Designing an antibody Fv against UPF0235 protein GF371_04625

The target was UPF0235 protein GF371_04625 from a Candidatus Woesearchaeota archaeon, possibly just one domain of it.

Target sequence: MARILAKYIKDNKLQVRIIPNSGRNEILGWDSSRKELKIKINAPPEKNKANTELLKFLKKELKRPVELIKGNKSRTKTVLVH

Starting Fv, heavy and light variable domains: VH: DVQLQESGPGLVKPSQSLSLTCSVTGYSSYKIQLFNWIRQFPGNKLEWMGYIMPAGGRNYNPSLKNRVSITRDTSKNQFFLKLNSVTAEDTARYYCTRMTFDNEYWGQGTLVTVSA VL: DIVMTQSQKFMSTSVGDRVSITCKASQNINQILAWYQQKPGQSPKLLIYSASSRSTGVPDRFTGSGSGTDFTLTINNMKSEDLADYFCQQDYGDTYTFGAGTKLELK

Predicted starting complex, target first:
Amino acid sequence: MARILAKYIKDNKLQVRIIPNSGRNEILGWDSSRKELKIKINAPPEKNKANTELLKFLKKELKRPVELIKGNKSRTKTVLVH
Amino acid sequence: DVQLQESGPGLVKPSQSLSLTCSVTGYSSYKIQLFNWIRQFPGNKLEWMGYIMPAGGRNYNPSLKNRVSITRDTSKNQFFLKLNSVTAEDTARYYCTRMTFDNEYWGQGTLVTVSA
Amino acid sequence: DIVMTQSQKFMSTSVGDRVSITCKASQNINQILAWYQQKPGQSPKLLIYSASSRSTGVPDRFTGSGSGTDFTLTINNMKSEDLADYFCQQDYGDTYTFGAGTKLELK
């Protein structure tokens, strides 16, 4: 849901930790100790596939353009939200 | 399910500060949620005052000219509203709310009257 | 600051009617629009979020539509329990703003 998810953006950036190889895309919750959204991604762990699916999912949920700016090879990522 | 209850003084003198507490049961900081303070004036007009997230992020209505602050006590599952330098125009019913992806839960609200 | 305008403060209606309540935003808010119902003596209740999605427990006679600046809440087959104040609200911008409300009354 765009209205509450957008409130986790700071300085136009969203911090996420992905769990690839999931049966569906799903926001699991906020990890307050890591300051990250924990997100299941319906894609294999290959970096291009999981990253593409993450950006597609976040664009849909935020209804705003998004771009991966950090963590291309990591499960912990920074997404720029336009 | 999460329940909310507003509490605080019902009468405040002009120029003083208004302080309210939102007590929350069943709260978990892991859930994607935020908590708002919203007031409703005589005549039913609604005004959003600000929100706080479980992680501490907050945002305020700029029309309140920095008179408002929202804080939390995670050990007691409480969120607080402070509104400084009140006038009669701040007389309203004050609500705390819990916003989720697909829902928004409101307390019963507490009436605050600002009068000399 | 995004101004939400509900042009009609009052609407007269009858049980069984189809009622449409309008809300106009001062700028594009995409679909980030909510509708609230408030009955006398009660707190507001979320009916519709994201312009057209019903909140939990909301009867399907309540439908929301619109995108951009023009939004409508429609009540099909009006019931006496639907007599209330209805508010639109945007949370697209940095601040949330509400319409002034529309009160449904019996003819």

Numbering runs sequentially along each chain, not by an antibody scheme. The target's site comprised the N-terminal residues M1 to R3, the helical stretch I4 to Y8, loop residue R24, the strand from E26 to G29, and helical F57 and E61. All structures and binding effects here are computed predictions, not experimental findings.

The first design combined heavy-chain Q33→Y in CDR-H1, heavy-chain F101→Q in CDR-H3 and light-chain D91→E in CDR-L3. The starting Fv could not be placed reliably, so the old contacts were unknown. The model suggested that the substitutions enhanced recognition, and this became the working design. Q101 lay against target A2, I4 and L5 and hydrogen-bonded to the backbone of R3 and I4. E91 formed a salt bridge with target R3, while Y33 only grazed I4. An amide and an acid plausibly suited the exposed backbone and arginine, though no substitution was tested alone.

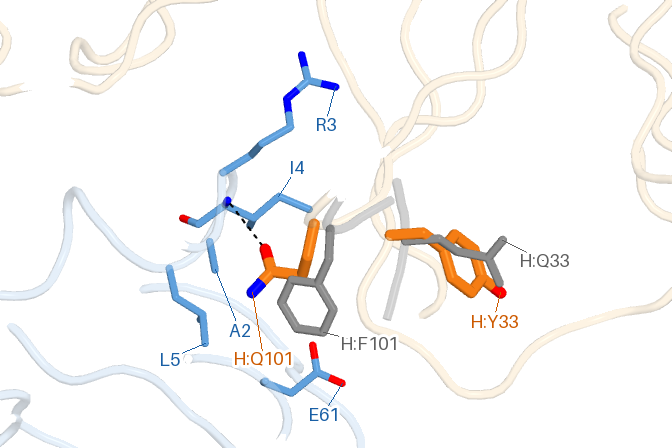
Heavy-chain F101→Q and Q33→Y near target A2 to L5 and E61, with the old binder overlaid on the new pose, old side chains gray, new ones orange and target residues blue. Here and below, any dashes link polar atoms that lie close in one sampled model; the description keeps to bonds found in a majority of the models.

Next came heavy-chain Y33→Q, M99→Q and E104→D. Y33 had brushed target I4, M99 had rested on R3 and I4, and E104 had paired with R3. The model expected binding to rise, and all three were carried forward. The new residues kept the same partners, while heavy-chain Q101 gained a hydrogen bond to the target's E61 backbone and light-chain E91 settled against R3. The fit around the arginine may have tightened, and the tyrosine at 33 appeared dispensable.

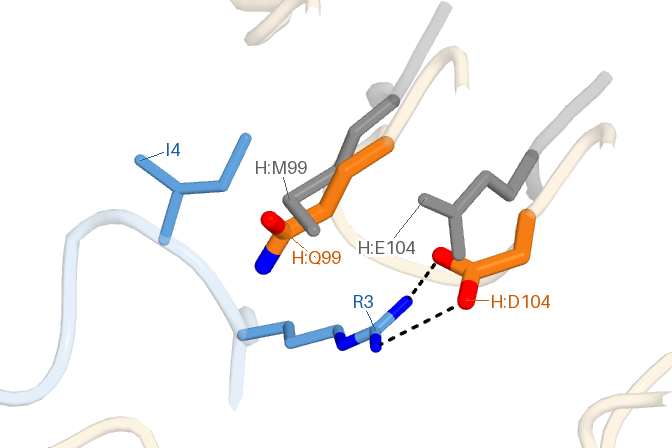
Heavy-chain M99→Q and E104→D beside target R3 and I4.

Heavy-chain A55→D, Q101→N and N103→G followed. A55, in CDR-H2, had touched target E26 and L28. Q101 had bonded to the backbone of R3 to L5 and E61, and N103 had made a backbone hydrogen bond to R3. According to the prediction, the binder became worse at holding the target, so the working design stood. D55 lay against target W30 instead, G103 kept its bond, and N101 no longer reached E61. Either the shorter amide or the displaced CDR-H2 could have been responsible.

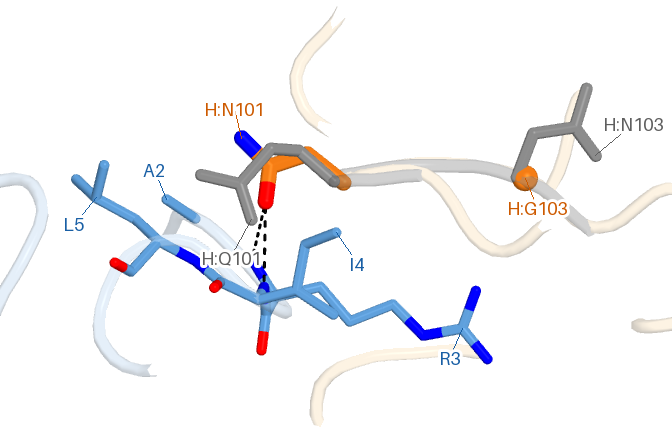
Heavy-chain Q101→N and N103→G near target A2 to L5, with the old binder overlaid on the new pose.

Heavy-chain M53→Y changed a CDR-H2 residue that had rested on target I27 and G29. The model suggested improved recognition, and Y53 joined the working design. It kept those contacts, reached target I4 and hydrogen-bonded to Y8, while heavy-chain S29 gained a hydrogen bond to target R24. The ring probably spanned the gap between strand and helix, with its hydroxyl adding a bond methionine could not make.

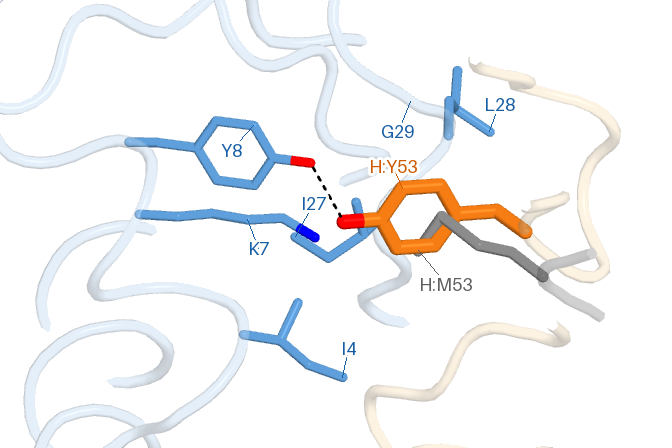
Heavy-chain M53→Y among target I4, K7, Y8 and I27 to G29.

Heavy-chain A55→D was then tried alone, replacing the methyl group beside target E26 and L28. Binding was expected to fall sharply, and A55 stayed. D55 did form a salt bridge with target K38 and a backbone bond with L28. However, heavy-chain G57 lost its own backbone bond to L28, heavy-chain Y51 its bond to Y8, and Y53 its contact with I4. Accommodating a larger, charged group near E26 apparently shifted the loop, costing more than the salt bridge returned.

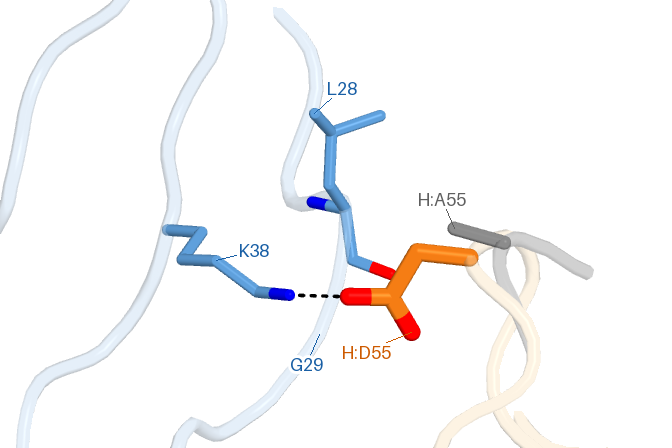
Heavy-chain A55→D near target L28, G29 and K38, with the old binder overlaid on the new pose.

Heavy-chain I32→Y altered a CDR-H1 residue nestled among target I4, L5, I27, F57 and E61. The prediction made this binder much worse at holding the target, and it was dropped. Y32 retained I4, L5 and I27 but lost F57 and E61. Heavy-chain Y53 also came away from I4 and I27, and S29 from R24. The ring was probably too bulky for this largely hydrophobic pocket.

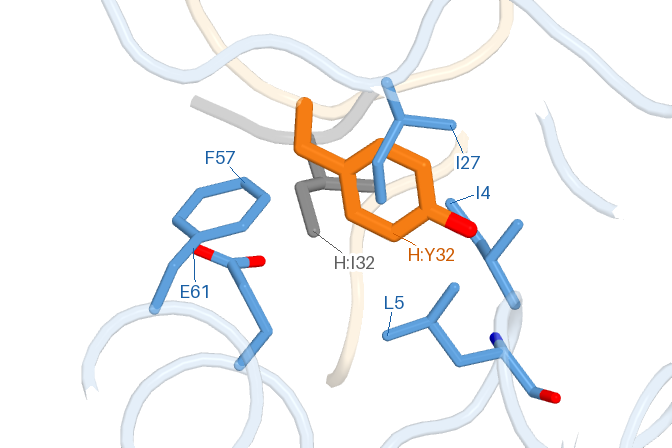
Heavy-chain I32→Y among target I4, L5, I27, F57 and E61.

Another design joined heavy-chain I32→Y and Q101→N with light-chain I32→L in CDR-L1. The heavy-chain residues had occupied the pocket and bound the N-terminal backbone, respectively, and light-chain I32 had touched target A6. The model suggested severely hindered recognition, and none was kept. Y32 left the pocket for target M1 and E61, N101 lost its bonds to L5 and E61, and light-chain L32 touched A6 and K7. The tyrosine alone could have explained a loss this large.

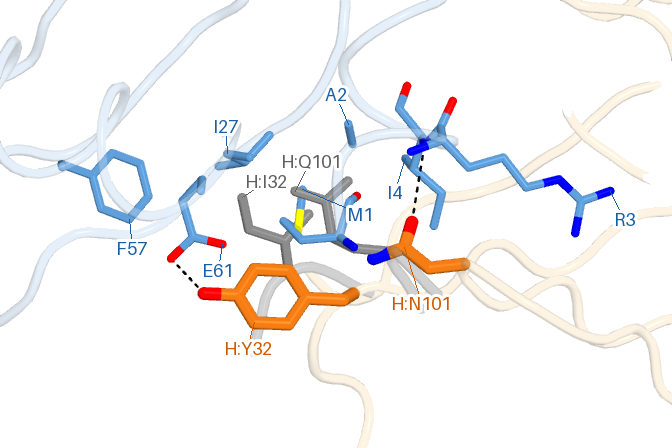
Heavy-chain Q101→N and I32→Y with target M1 to I4, I27, F57 and E61.

Heavy-chain I32→Y, at the pocket again, was next paired with light-chain Q31→M and Y49→R. Q31 had no stable target contact, and framework residue Y49 had lain against R3. The model expected a steep fall in binding, leaving the working design unchanged. Y32 again missed target F57 and E61, M31 found no partner, and R49 stayed against R3. Adjacent positive charges may have added to the tyrosine's poor fit.

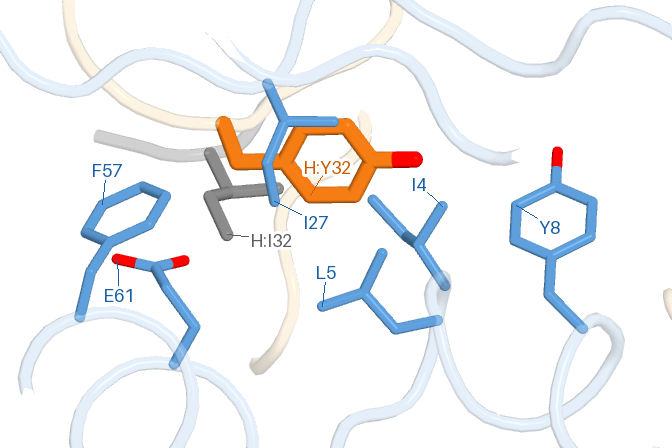
Heavy-chain I32→Y with target I4, L5, Y8, I27, F57 and E61.

Heavy-chain I32→Y, Q99→A and Q101→L together changed the pocket residue, a contact with target R3 and I4, and the amide bound to the target's backbone. By prediction, the Fv held the target far less well, and the set was discarded. No dependable binding arrangement emerged. Leucine's side chain cannot hydrogen-bond and alanine covers little surface, which may have compounded the pocket mismatch.

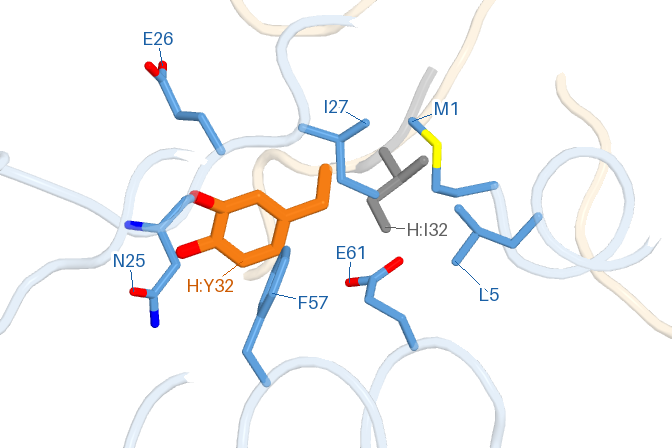
Heavy-chain I32→Y with target M1, L5, N25 to I27, F57 and E61.

Heavy-chain Y53→Q, A55→D and Q101→N came next. Y53 had linked the target's helix and strand, A55 had touched E26 and L28, and Q101 had tied the N-terminus to E61. The model suggested greatly weakened recognition, so the working design stood. Q53 bonded to target Y8 and S32 but lost the tyrosine's nonpolar contacts. D55 also bonded to S32, yet sat near the like charge of target D31. N101 and heavy-chain I32 both lost E61, and I32 lost F57 too. The Fv seemed to have slid along the strand.

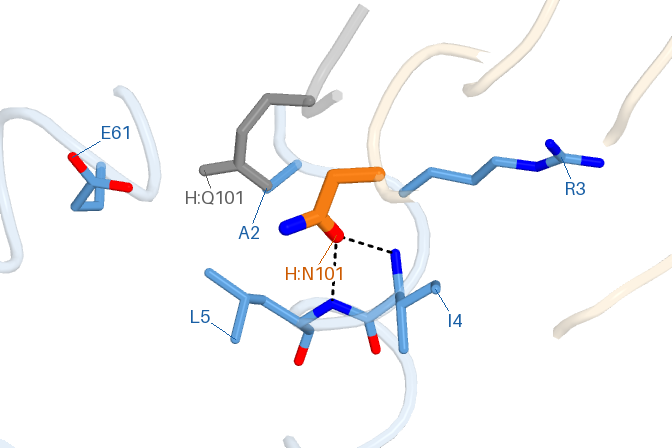
Heavy-chain Q101→N beside target A2 to L5 and E61.

Heavy-chain Y51→F and Y53→Q were combined with light-chain Y49→S. Y51 had hydrogen-bonded to target K7 and Y8, Y53 had contacted I4, Y8, I27 and G29, and Y49 had flanked R3. Expected binding dropped greatly, and all three tyrosines were retained. F51, lacking the hydroxyl, made no lasting contact. Q53 touched target G29 and bonded to the W30 backbone, S49 still met R3, and heavy-chain I32 lost F57 and E61. CDR-H2 had probably lost its grip on the helix, though the effects could not be separated.

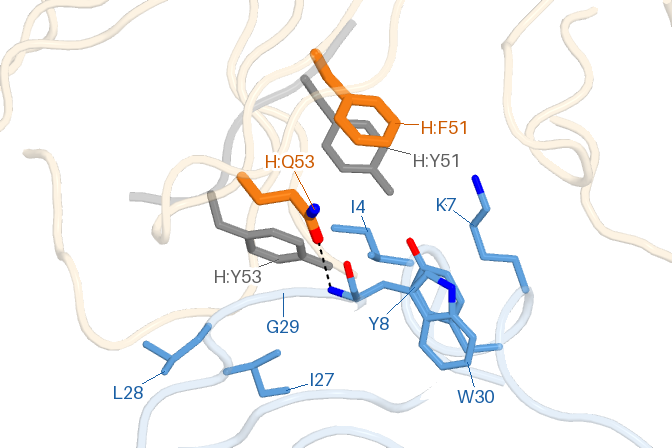
Heavy-chain Y53→Q and Y51→F near target I4, K7, Y8 and I27 to W30.

Heavy-chain S29→R and A55→Y were tried with light-chain Y92→R. S29 had bonded to target R24, A55 had sat by E26 and L28, and Y92 had skimmed K7. The prediction left this binder much poorer at holding the target, and it was set aside. R29 had no stable partner, Y55 bonded to target E26 but lost L28, and R92 only brushed K7 and K10. Both arginines were introduced near positive target residues, and position 55 again seemed unsuited to a larger side chain.

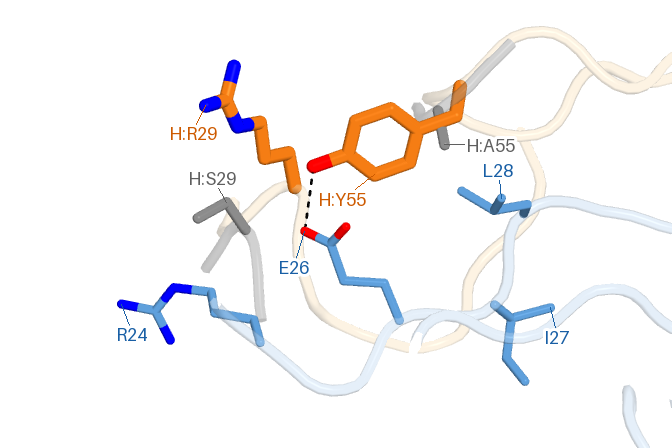
Heavy-chain A55→Y and S29→R near target R24 and E26 to L28.

Heavy-chain Q101→Y then accompanied light-chain I32→K and S50→P. Q101 had bound the target's backbone, light-chain I32 had touched A6, and S50 in CDR-L2 had grazed M1 and R3. The model suggested strongly impaired recognition, and none carried forward. The Fv could no longer be placed with confidence. Loss of the amide, a lysine facing a basic helix, or proline's backbone constraint could each have contributed.

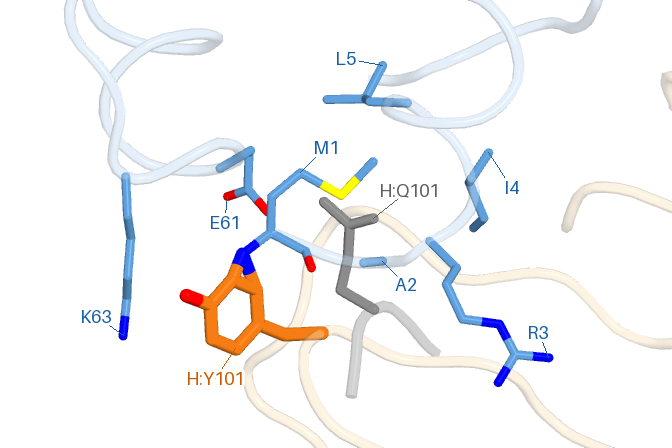
Heavy-chain Q101→Y with target M1 to L5, E61 and K63.

Heavy-chain G56→A added a methyl group to a CDR-H2 residue in faint contact with target L28. The model expected binding to fall, so glycine stayed. A56 made no consistent contact, while light-chain S50 gained a bond to the target's M1 backbone. The contacts did not explain the loss, though the turn may have needed glycine's flexibility.

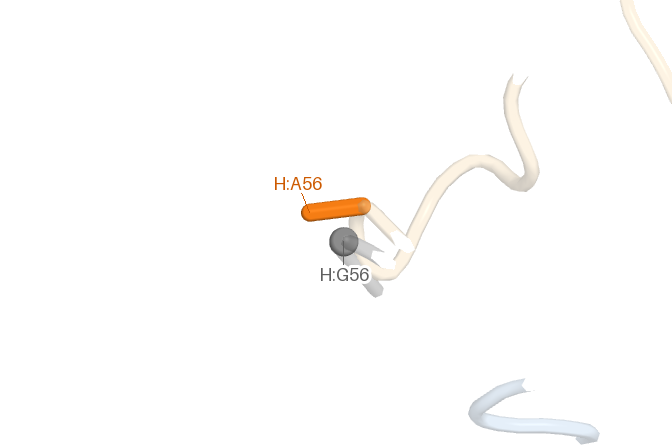
Heavy-chain G56→A, with no target residue close enough to be drawn.

Heavy-chain N103→Q lengthened a CDR-H3 residue whose backbone had bonded to target R3. According to the prediction, the binder was about as good at holding the target as before, and N103 was kept. Q103 made the same bond, as glycine had earlier, so this contact apparently depended little on the side chain.

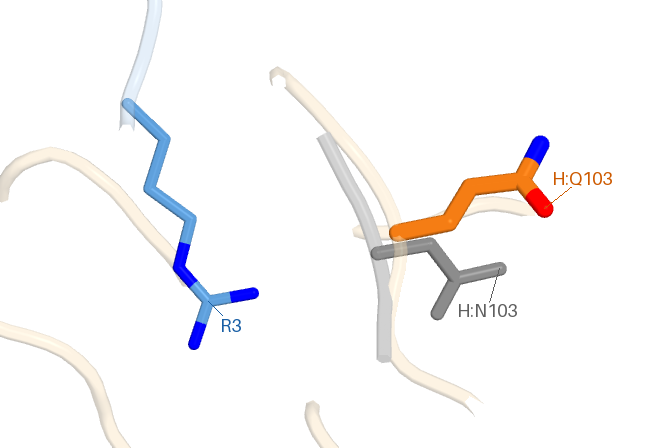
Heavy-chain N103→Q beside target R3.

The best design overall carried heavy-chain M53→Y, M99→Q, F101→Q and E104→D with light-chain D91→E. It had a confidently modelled interface and far better predicted binding than the start.

Final sequence: VH: DVQLQESGPGLVKPSQSLSLTCSVTGYSSYKIQLFNWIRQFPGNKLEWMGYIYPAGGRNYNPSLKNRVSITRDTSKNQFFLKLNSVTAEDTARYYCTRQTQDNDYWGQGTLVTVSA VL: DIVMTQSQKFMSTSVGDRVSITCKASQNINQILAWYQQKPGQSPKLLIYSASSRSTGVPDRFTGSGSGTDFTLTINNMKSEDLADYFCQQEYGDTYTFGAGTKLELK

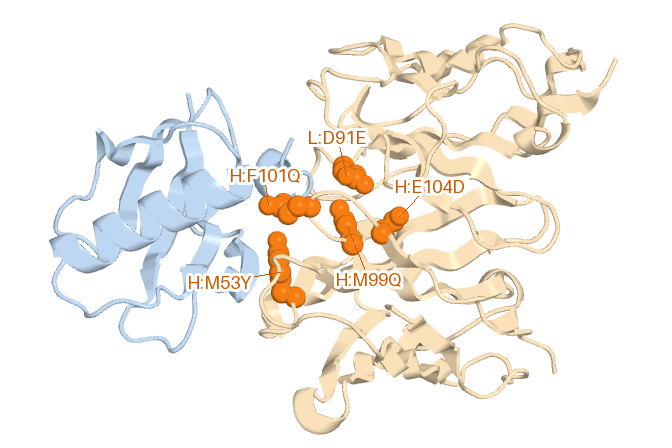
The final complex, with the target pale blue, the binder pale orange and side chains differing from the start as orange spheres.

Overall, the predictions favored surrounding target R3 with acids at heavy-chain 104 and light-chain 91, supported by heavy-chain Q99 and light-chain Y36, L46 and Y49. They favored glutamine at heavy-chain 101 to reach both the N-terminal backbone and E61, although that position was only ever changed alongside others. The pocket by target I4, L5, I27 and F57 suited compact, hydrophobic heavy-chain I32. Heavy-chain Y53 linked helix and strand, while heavy-chain Y51 and light-chain Y96 offered hydroxyls to the K7 side of the helix. Along the strand, the predictions favored small heavy-chain A55 and G56, with G57 bonded to the L28 backbone and S29 to R24. They argued against tyrosine at heavy-chain 32, aspartate at 55 and alanine at 56. Less certainly, they disfavored bulk at 55, removing the CDR-H2 tyrosines and adding positive charge opposite this basic site.